# Side-chain swaps in a nanobody against a Rhodobacterales arginine transporter

The target is an arginine transporter from Rhodobacterales.

Target sequence: MRFPLIAATAALILTTAVAAEAGPVSRACLASDSKARSYALCRCLQQVANQTLDRSDQRLAAKIFRKPQMAQDIKMSDSRSHEVFWTKYKSFGATASRSCS

Starting nanobody, numbered sequentially along the chain: QVQLQESGGGLVQPGGSLRLSCAASGFTISDFWMSWVRQAPGEGREWVSSISWRGGRAYYADSVKGRFTIARDNVKNTLYLLMDSLKSDDTAVYYCARFLLPGIDTSWGQGTQVTVSS

Predicted structure:
């Protein structure tokens, strides 16, 4: 039964590619590509985000894609919540670089 | 080895134009968010513009929107910043930076000085 679950997970990867396009990171990623040819990349970024960021963090990451100045503002912030987010965001970025390039 | 080398800075009058170049080696610039960041004397670094990977959407700080244009030449592996309608407030060292994602820098150039003075 464990092998069928793994096979279902592989088939679910095909369906999660559709679900990943629905998530906040993939939506912001697709909006940032003026020529709309990054579906595979944006899907991969959402998959990494699902592994590294909770939903509220994903919404904040999506805002950063739309307004990159926000990343500078959060990086420089003394806010504890911004410091916690920034640590997770860096981990997301490093993982995305390895997995989605 | 990753390298970024800026050029094209100089002294210009207010209202003038300048084109900065950033030659990249050791990596493919279209695989990254490429950015321009500036630092005026006695101030912190200020993000200016970025172009996202691959198909590349351009982003601009409000202070430069409508006046500056970021561009990328993938054949030459070179990033550009076209600066028009320059003001004294644009005086700064301009850095080219490689970002993995917005705000996640991995490499910086040495900077090129832009001075806007009458």
């Amino acid at each position: 039964m464990r092998f069928p679950l793994i096979a279902a997970t592989a088939a679910l990867i095909l369906t999660t590619a559709v679900a990943a396009e629905a998530g906040p990171v993939s939506r912001a990623c697709l909006a940032s590509d003026s020529k709309a040819r990054s579906y595979a990349l944006c899907r991969c970024l959402q998959q990494v985000a699902n592994q590294t960021l909770d939903r509220s963090d994903q919404r904040l990451a999506a805002k950063i894609f739309r307004k990159p100045q926000m990343a500078q503002d959060i990086k420089m912030s003394d806010s504890r919540s911004h410091e916690v987010f920034w640590t997770k965001y860096k981990s997301f970025g490093a993982t995305a670089s390895r997995s989605c390039s | 080895q990753v390298q970024l080398q800026e050029s094209g800075g100089g002294l210009v009058q207010p209202g003038g134009s300048l084109r900065l170049s950033c030659a990249a080696s050791g990596f493919t610039i279209s695989d990254f968010w490429m950015s321009w960041v500036r630092q005026a004397p006695g101030e912190g670094r200020e993000w200016v513009s970025s172009i996202s990977w691959r198909g590349g959407r351009a982003y601009y700080a409000d202070s430069v929107k409508g006046r500056f244009t970021i561009a990328r030449d993938n054949v030459k592996n070179t990033l550009y910043l076209l600066m028009d309608s320059l003001k004294s407030d644009d005086t700064a060292v301009y850095y080219c930076a490689r970002f993995l994602l917005p705000g996640i820098d991995t490499s910086w150039g040495q900077g090129t000085q832009v001075t806007v003075s009458s």

The structures and binding changes described here are computational predictions, and none has been measured.

## W53M, Y59W and L101Q

With W53M and Y59W in CDR2 and L101Q in CDR3, computed binding goes down sharply. In the parent, here the starting nanobody, Trp53 lies on the target's Leu41 and Leu45, Tyr59 on its Ser32 and Pro68, and Leu101 on its Phe65 and Phe92. The mutant cannot be placed reliably. A polar amide between those phenylalanines is a plausible cost, though the other swaps also alter packing residues.

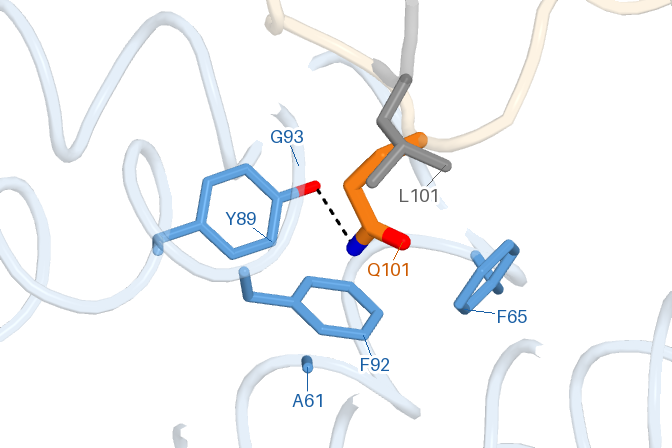
L101Q is shown near target Phe65, Tyr89 and Phe92, with the old side chain gray, the new one orange and target residues blue. The close-ups each come from a single predicted structure, whose polar contacts are dashed; the text goes by what most predictions agree on, which may be fewer bonds.

## G55Y, R57L and Y59S

Computed binding goes down when CDR2 takes G55Y, R57L and Y59S. Tyr55 rests on target Ser34, which glycine only grazed. Leu57 stays against target Ser32 but cannot make arginine's hydrogen bond to the neighboring Ala31 backbone, and Ser59 hardly reaches target Pro68. The new packing apparently does not make up for what the other swaps remove.

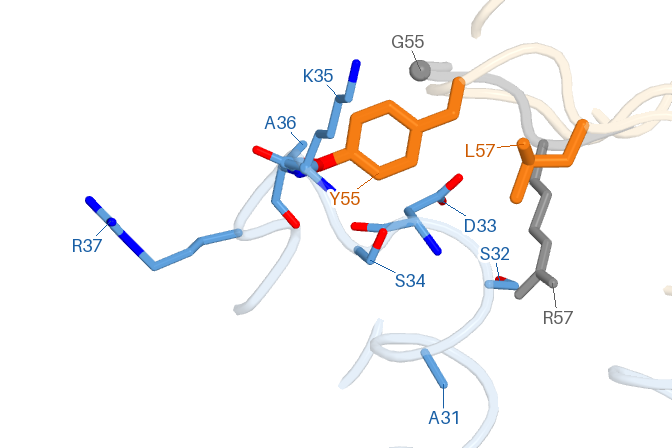
G55Y and R57L are shown beside the target stretch from Ala31 to Arg37.

## W33F, R57L and L100Q

This mutant spreads W33F, R57L and L100Q across the three CDRs, and computed binding goes down. The swaps shrink the ring on target Pro68, remove the side chain that bonds to target Ala31, and put an amide where leucine met target Gly93 and Ser97. Without a trustworthy model of the complex, their effects cannot be separated.

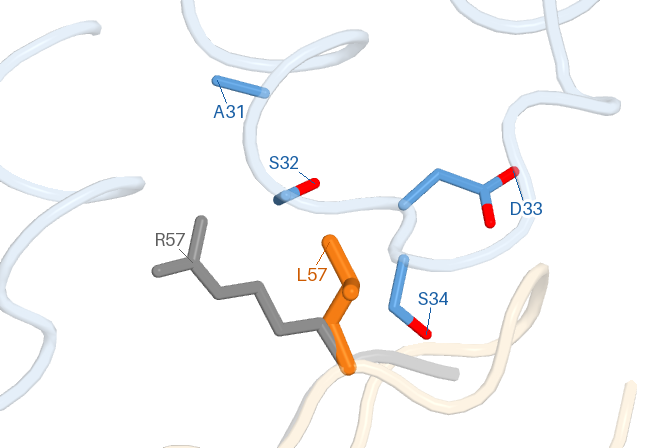
R57L is laid onto the parent's pose, near target Ala31, Ser32 and Asp33.

## L101V and T106E

Pairing L101V with T106E in CDR3 sends computed binding down. Val101 keeps target Phe92 but trades Phe65 for Tyr89 and Gly93, while binder Pro102 loses target Ile64. Glu106 hydrogen-bonds to target Ser97, where threonine had no lasting contact, and binder Leu100 gains target Ser101. With gains and losses so mixed, the contacts do not explain the drop.

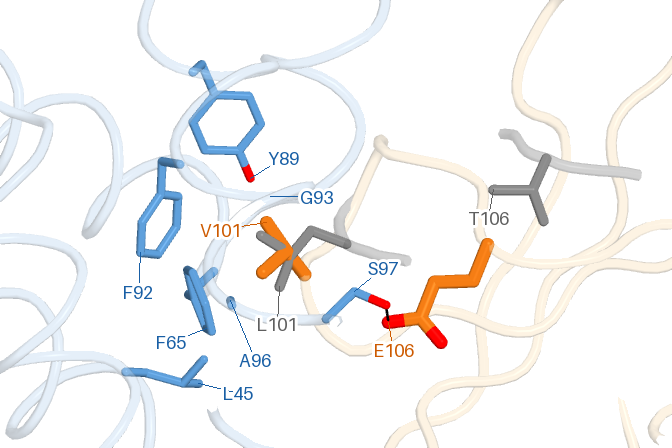
L101V and T106E are shown with target Phe65, Tyr89, Phe92 and Ser97.

## R57T, Y59N and P102S

Computed binding goes far down with R57T, Y59N and P102S, and no dependable pose emerges. The parent's Pro102, in CDR3, sets its ring against target Ile64, Phe65 and Pro68, while its backbone hydrogen-bonds to target Tyr89. Serine offers neither that nonpolar ring nor its rigidity, which probably matters, although two contacting CDR2 side chains are shortened as well.

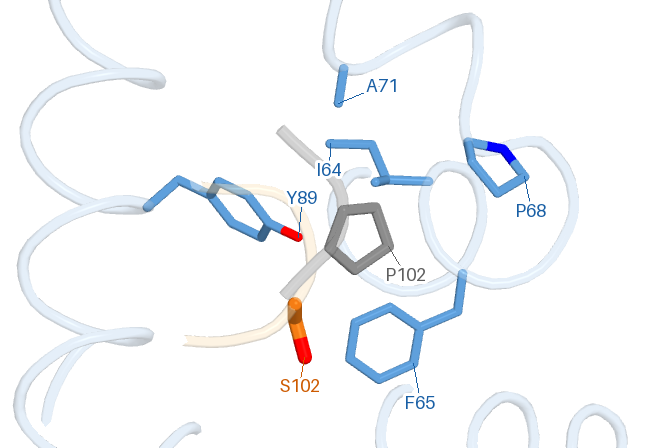
P102S is laid onto the parent's pose, among target Ile64, Phe65, Pro68 and Tyr89.

## L101S, P102N and G103W

The consecutive CDR3 swaps L101S, P102N and G103W take computed binding steeply down. Polar side chains replace the leucine and proline that covered target Phe65 and its nonpolar neighbors. A bulky indole also arrives where glycine skimmed target Ala71, Lys75 and Trp86. The mutant's placement is uncertain, so lost hydrophobic packing and crowding are only likely explanations.

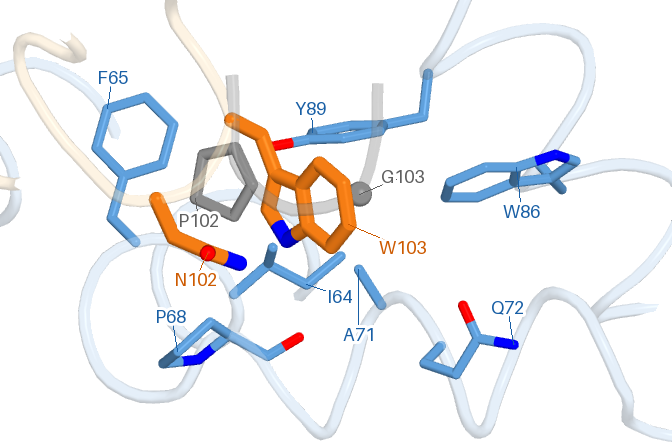
P102N and G103W are shown with target Phe65, Pro68, Ala71, Trp86 and Tyr89.

## W53Y and R57S

For the CDR2 pair W53Y and R57S, computed binding goes down. Tyr53 holds target Leu41 but not Leu45 in this mutant. Ser57 gives up arginine's contacts with target Ala31 and Ser32 and merely brushes Asp33. CDR3 picks up packing on target Ala96 and Gly93, seemingly too little to offset a looser CDR2, but neither swap can be blamed alone.

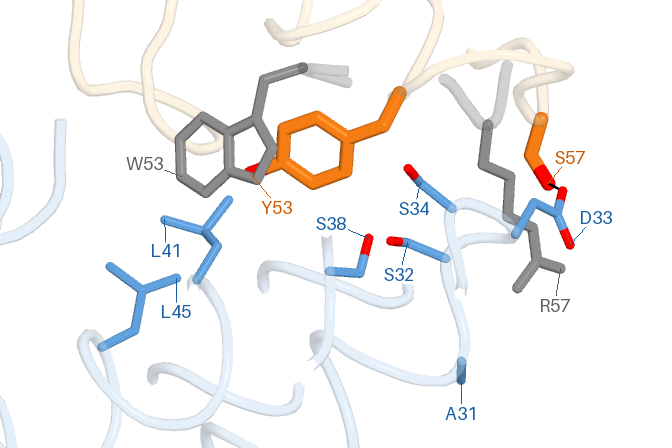
W53Y and R57S are shown with target Ala31, Ser32, Leu41 and Leu45.

## P102V, G103M and D105W

Putting P102V, G103M and D105W into CDR3 drives computed binding down a long way, leaving no credible pose. Valine is nonpolar but lacks the ring that fixes the backbone beside target Phe65 and Tyr89. Gly103 and Asp105 made only glancing contact around target Lys75, and both become much larger. The loop may no longer adopt a shape that fits.

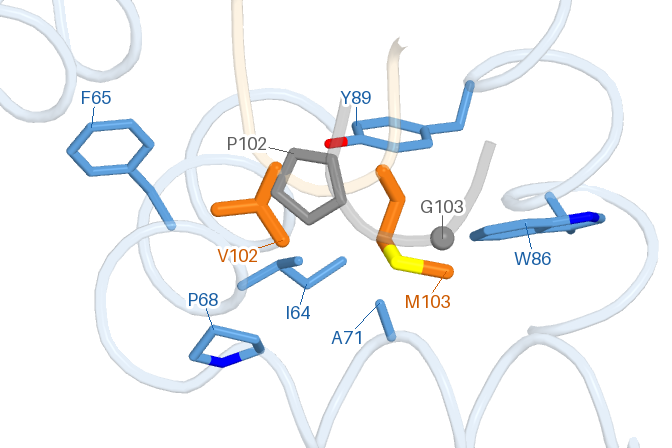
P102V and G103M are shown near target Ile64, Phe65, Trp86 and Tyr89.

## L100M and L101V

Computed binding holds about level with L100M and L101V, so the parent stays. Met100 leaves target Gly93, keeps Ser97 and reaches the target's Leu45, Ala96 and Ser101. Val101 retains target Phe65 and Phe92 and adds Leu45. Elsewhere, the backbone of binder Asp62 bonds to target Gln69. Both CDR3 positions seem to tolerate another nonpolar side chain, though the added contacts bring no clear gain.

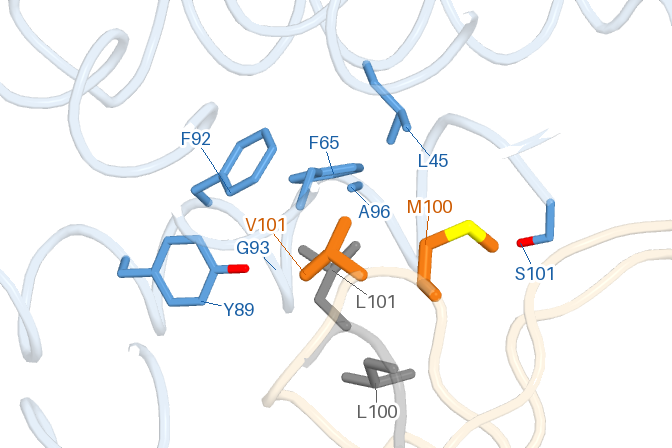
L100M and L101V are shown with target Leu45, Phe65, Phe92, Ala96 and Ser101.

## Y59E and L100H

Under Y59E and L100H, computed binding goes down heavily. A carboxylate replaces the aromatic face on target Ser32 and Pro68, and a rigid, polar ring replaces the leucine along target Gly93 and Ser97. The complex cannot be modelled with confidence, but both swaps plausibly put groups that prefer water where the parent packs closely.

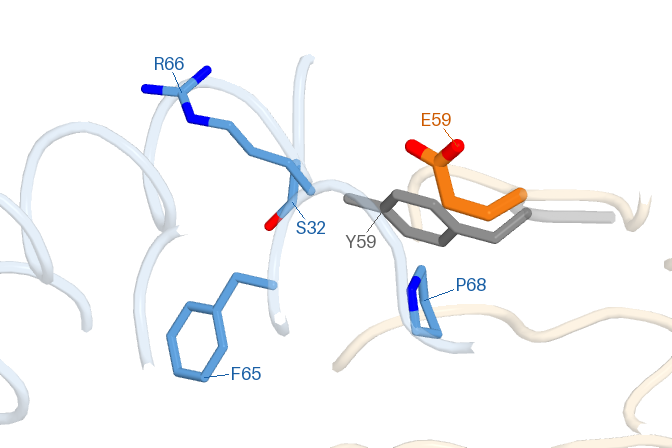
Y59E is shown near target Ser32, Phe65, Arg66 and Pro68.

## G56K and I104K

The mutant with G56K in CDR2 and I104K in CDR3 sees computed binding go far down. In the parent, Gly56 just skirts target Asp33 and Ser34, and Ile104 leans on target Tyr89. No reliable pose shows where the lysines go. Burying a charge, or losing glycine's backbone freedom in the loop, could be responsible.

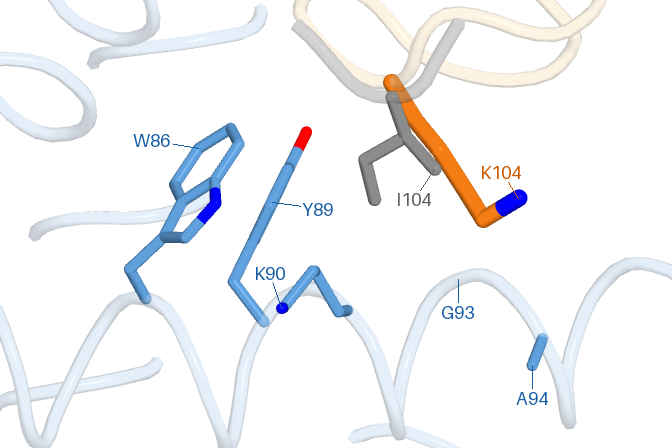
I104K is shown with target Trp86, Tyr89, Lys90 and Gly93.

## G56D and P102L

G56D with P102L brings computed binding sharply down, and the pose is again unresolved. Asp56 puts a negative charge near target Asp33, while Leu102 replaces the compact ring on target Ile64, Phe65 and Pro68. Every mutant lacking Pro102 has fared very poorly, whether the replacement is polar or nonpolar. That suggests proline's shape matters, although it is never swapped alone.

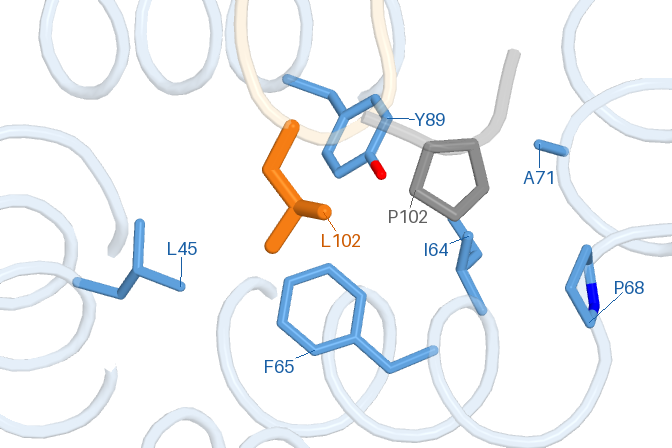
P102L is laid onto the parent's pose, near target Ile64, Phe65, Pro68 and Tyr89.

## D31N, W53Y and L100M

With D31N, W53Y and L100M, one in each CDR, computed binding goes up sharply, and this mutant becomes the parent. Tyr53 keeps both target Leu41 and Leu45 and adds Cys29. Met100 lies on target Ala96 and Ser97, and Asn31 grazes target Leu41, where aspartate had no stable contact.

The surrounding interface shifts too: binder Trp33 gains target Phe65, Ser52 gains target Ser32 and Leu101 gains target Leu45, while Pro102 loses target Pro68. Better overall seating on the nonpolar surface may explain the rise. W53Y and L100M each appeared earlier without a gain, so Asn31 or the combination could be responsible.

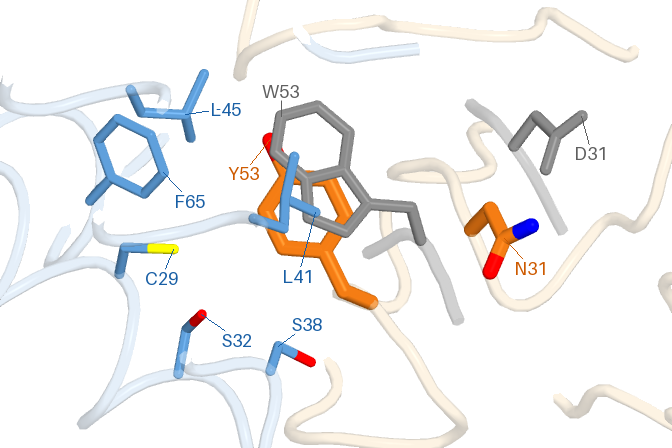
W53Y and D31N are shown with target Cys29, Leu41, Leu45 and Phe65.

## F99A, I104A and T106E

Computed binding goes up when CDR3 takes F99A, I104A and T106E, and all three are carried forward. Position 99 makes no persistent target contact before or after. Ile104 in this parent spans target Trp86, Tyr89, Lys90 and Gly93, whereas alanine keeps only Tyr89. Glu106 turns a faint contact with target Ser97 into a hydrogen bond.

Binder Tyr53 also gains target Phe65, and Met100 gains target Leu45, so smaller side chains may let the loops settle. The Ser97 bond also formed in the L101V and T106E mutant, so it does not ensure a gain.

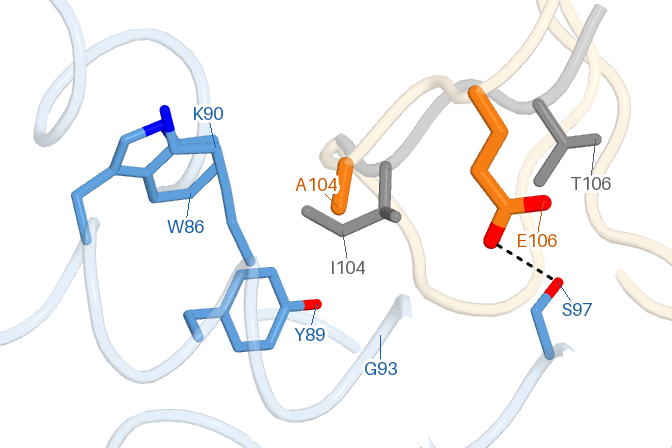
I104A and T106E are shown with target Trp86, Tyr89, Gly93 and Ser97.

## S52Q and R57N

The CDR2 swaps S52Q and R57N leave computed binding essentially unchanged and are not kept. In the parent, Ser52 and the backbone of Arg57 both hydrogen-bond to the backbone of target Ser32. Gln52 and Asn57 lose those bonds and sit only loosely nearby. The contacts do not explain why this costs so little, though this parent may depend more on its nonpolar packing.

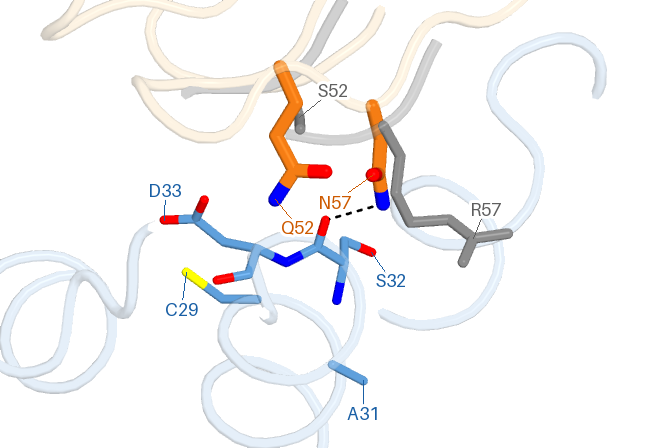
S52Q and R57N are shown near target Cys29, Ala31, Ser32 and Asp33.

## R54S and M100I

After R54S and M100I, computed binding stays about where it was, and the parent is retained. Ser54 loses arginine's packing on target Ala36 and scarcely reaches Asp33. Ile100 keeps methionine's partners and adds the target's Leu41, Gly93 and Cys100. The two effects may cancel, or each may be small.

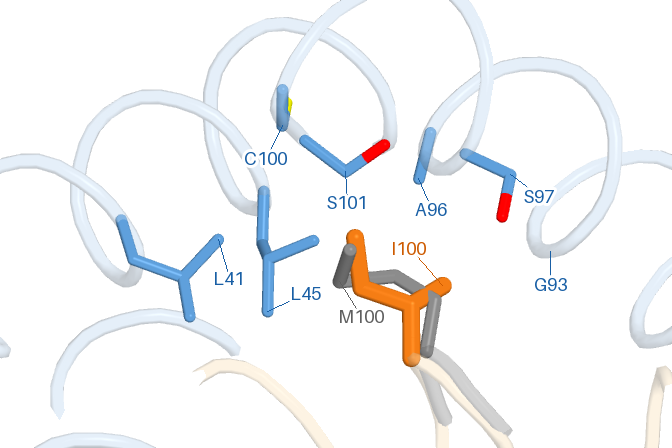
M100I is shown among target Leu41, Leu45, Ala96, Ser97 and Cys100.

## L101V and D105Y

Combining L101V with D105Y in CDR3 moves computed binding up, and both swaps are kept. Val101 meets the same target residues as leucine: Phe65, Tyr89, Phe92 and Gly93. Tyr105 only brushes target Lys75, where aspartate made no regular contact, so the contacts say little about the gain. Valine has now accompanied a fall, no change and a rise, which points to Tyr105 or the surrounding sequence without settling the matter.

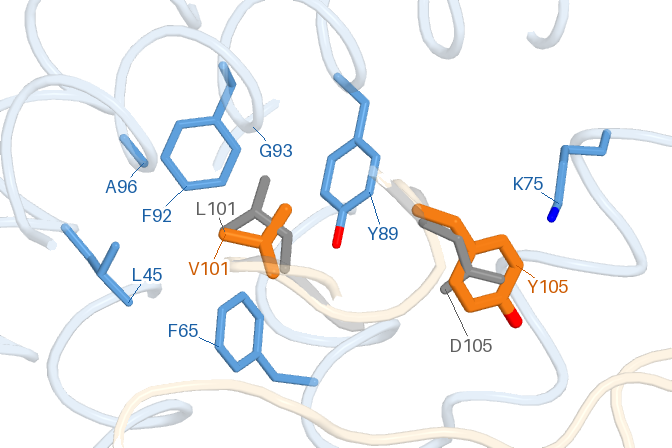
L101V and D105Y are shown with target Phe65, Lys75, Tyr89 and Phe92.

## The resulting design and what the target favors

That last mutant is the best design overall, with computed binding far above the start. It carries D31N, W53Y, F99A, L100M, L101V, I104A, D105Y and T106E, and its interface is predicted with confidence.

Final sequence: QVQLQESGGGLVQPGGSLRLSCAASGFTISNFWMSWVRQAPGEGREWVSSISYRGGRAYYADSVKGRFTIARDNVKNTLYLLMDSLKSDDTAVYYCARAMVPGAYESWGQGTQVTVSS

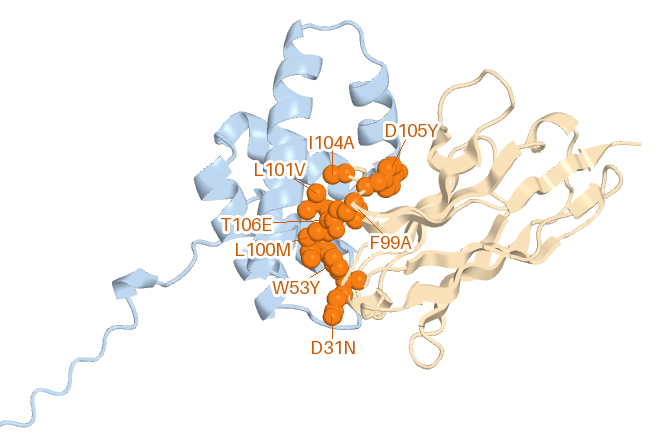
The final complex is shown with the target pale blue, the binder pale orange and side chains that differ from the start as orange spheres.

The predictions favor a nonpolar CDR3 core laid across the target's helices. Binder position 100 suits methionine or isoleucine against target Leu45, Ala96 and Ser97, and position 101 suits leucine or valine against target Phe65 and Phe92. Pro102 is best retained for its fit on target Ile64 and Phe65 and its backbone bond to Tyr89. Beside it, Gly103 bonds through its backbone to target Lys75, alanine suffices at 104, and Glu106 reaches target Ser97.

Around that core, the models favor aromatic side chains: Tyr53 on target Cys29, Leu41 and Leu45, and the binder's Trp33, Tyr59 and framework Trp47 around target Pro68. Binder Ser52 and Arg57 bond to the target backbone at Ser32, though they appear replaceable in a later parent.

The predictions disfavor polar side chains at binder positions 59, 100 and 101, charges at 56 and 104, bulk at 103 and replacement of Pro102. Because every swap comes with others, these preferences are inferences from combinations, and the same swap can fare differently in another parent.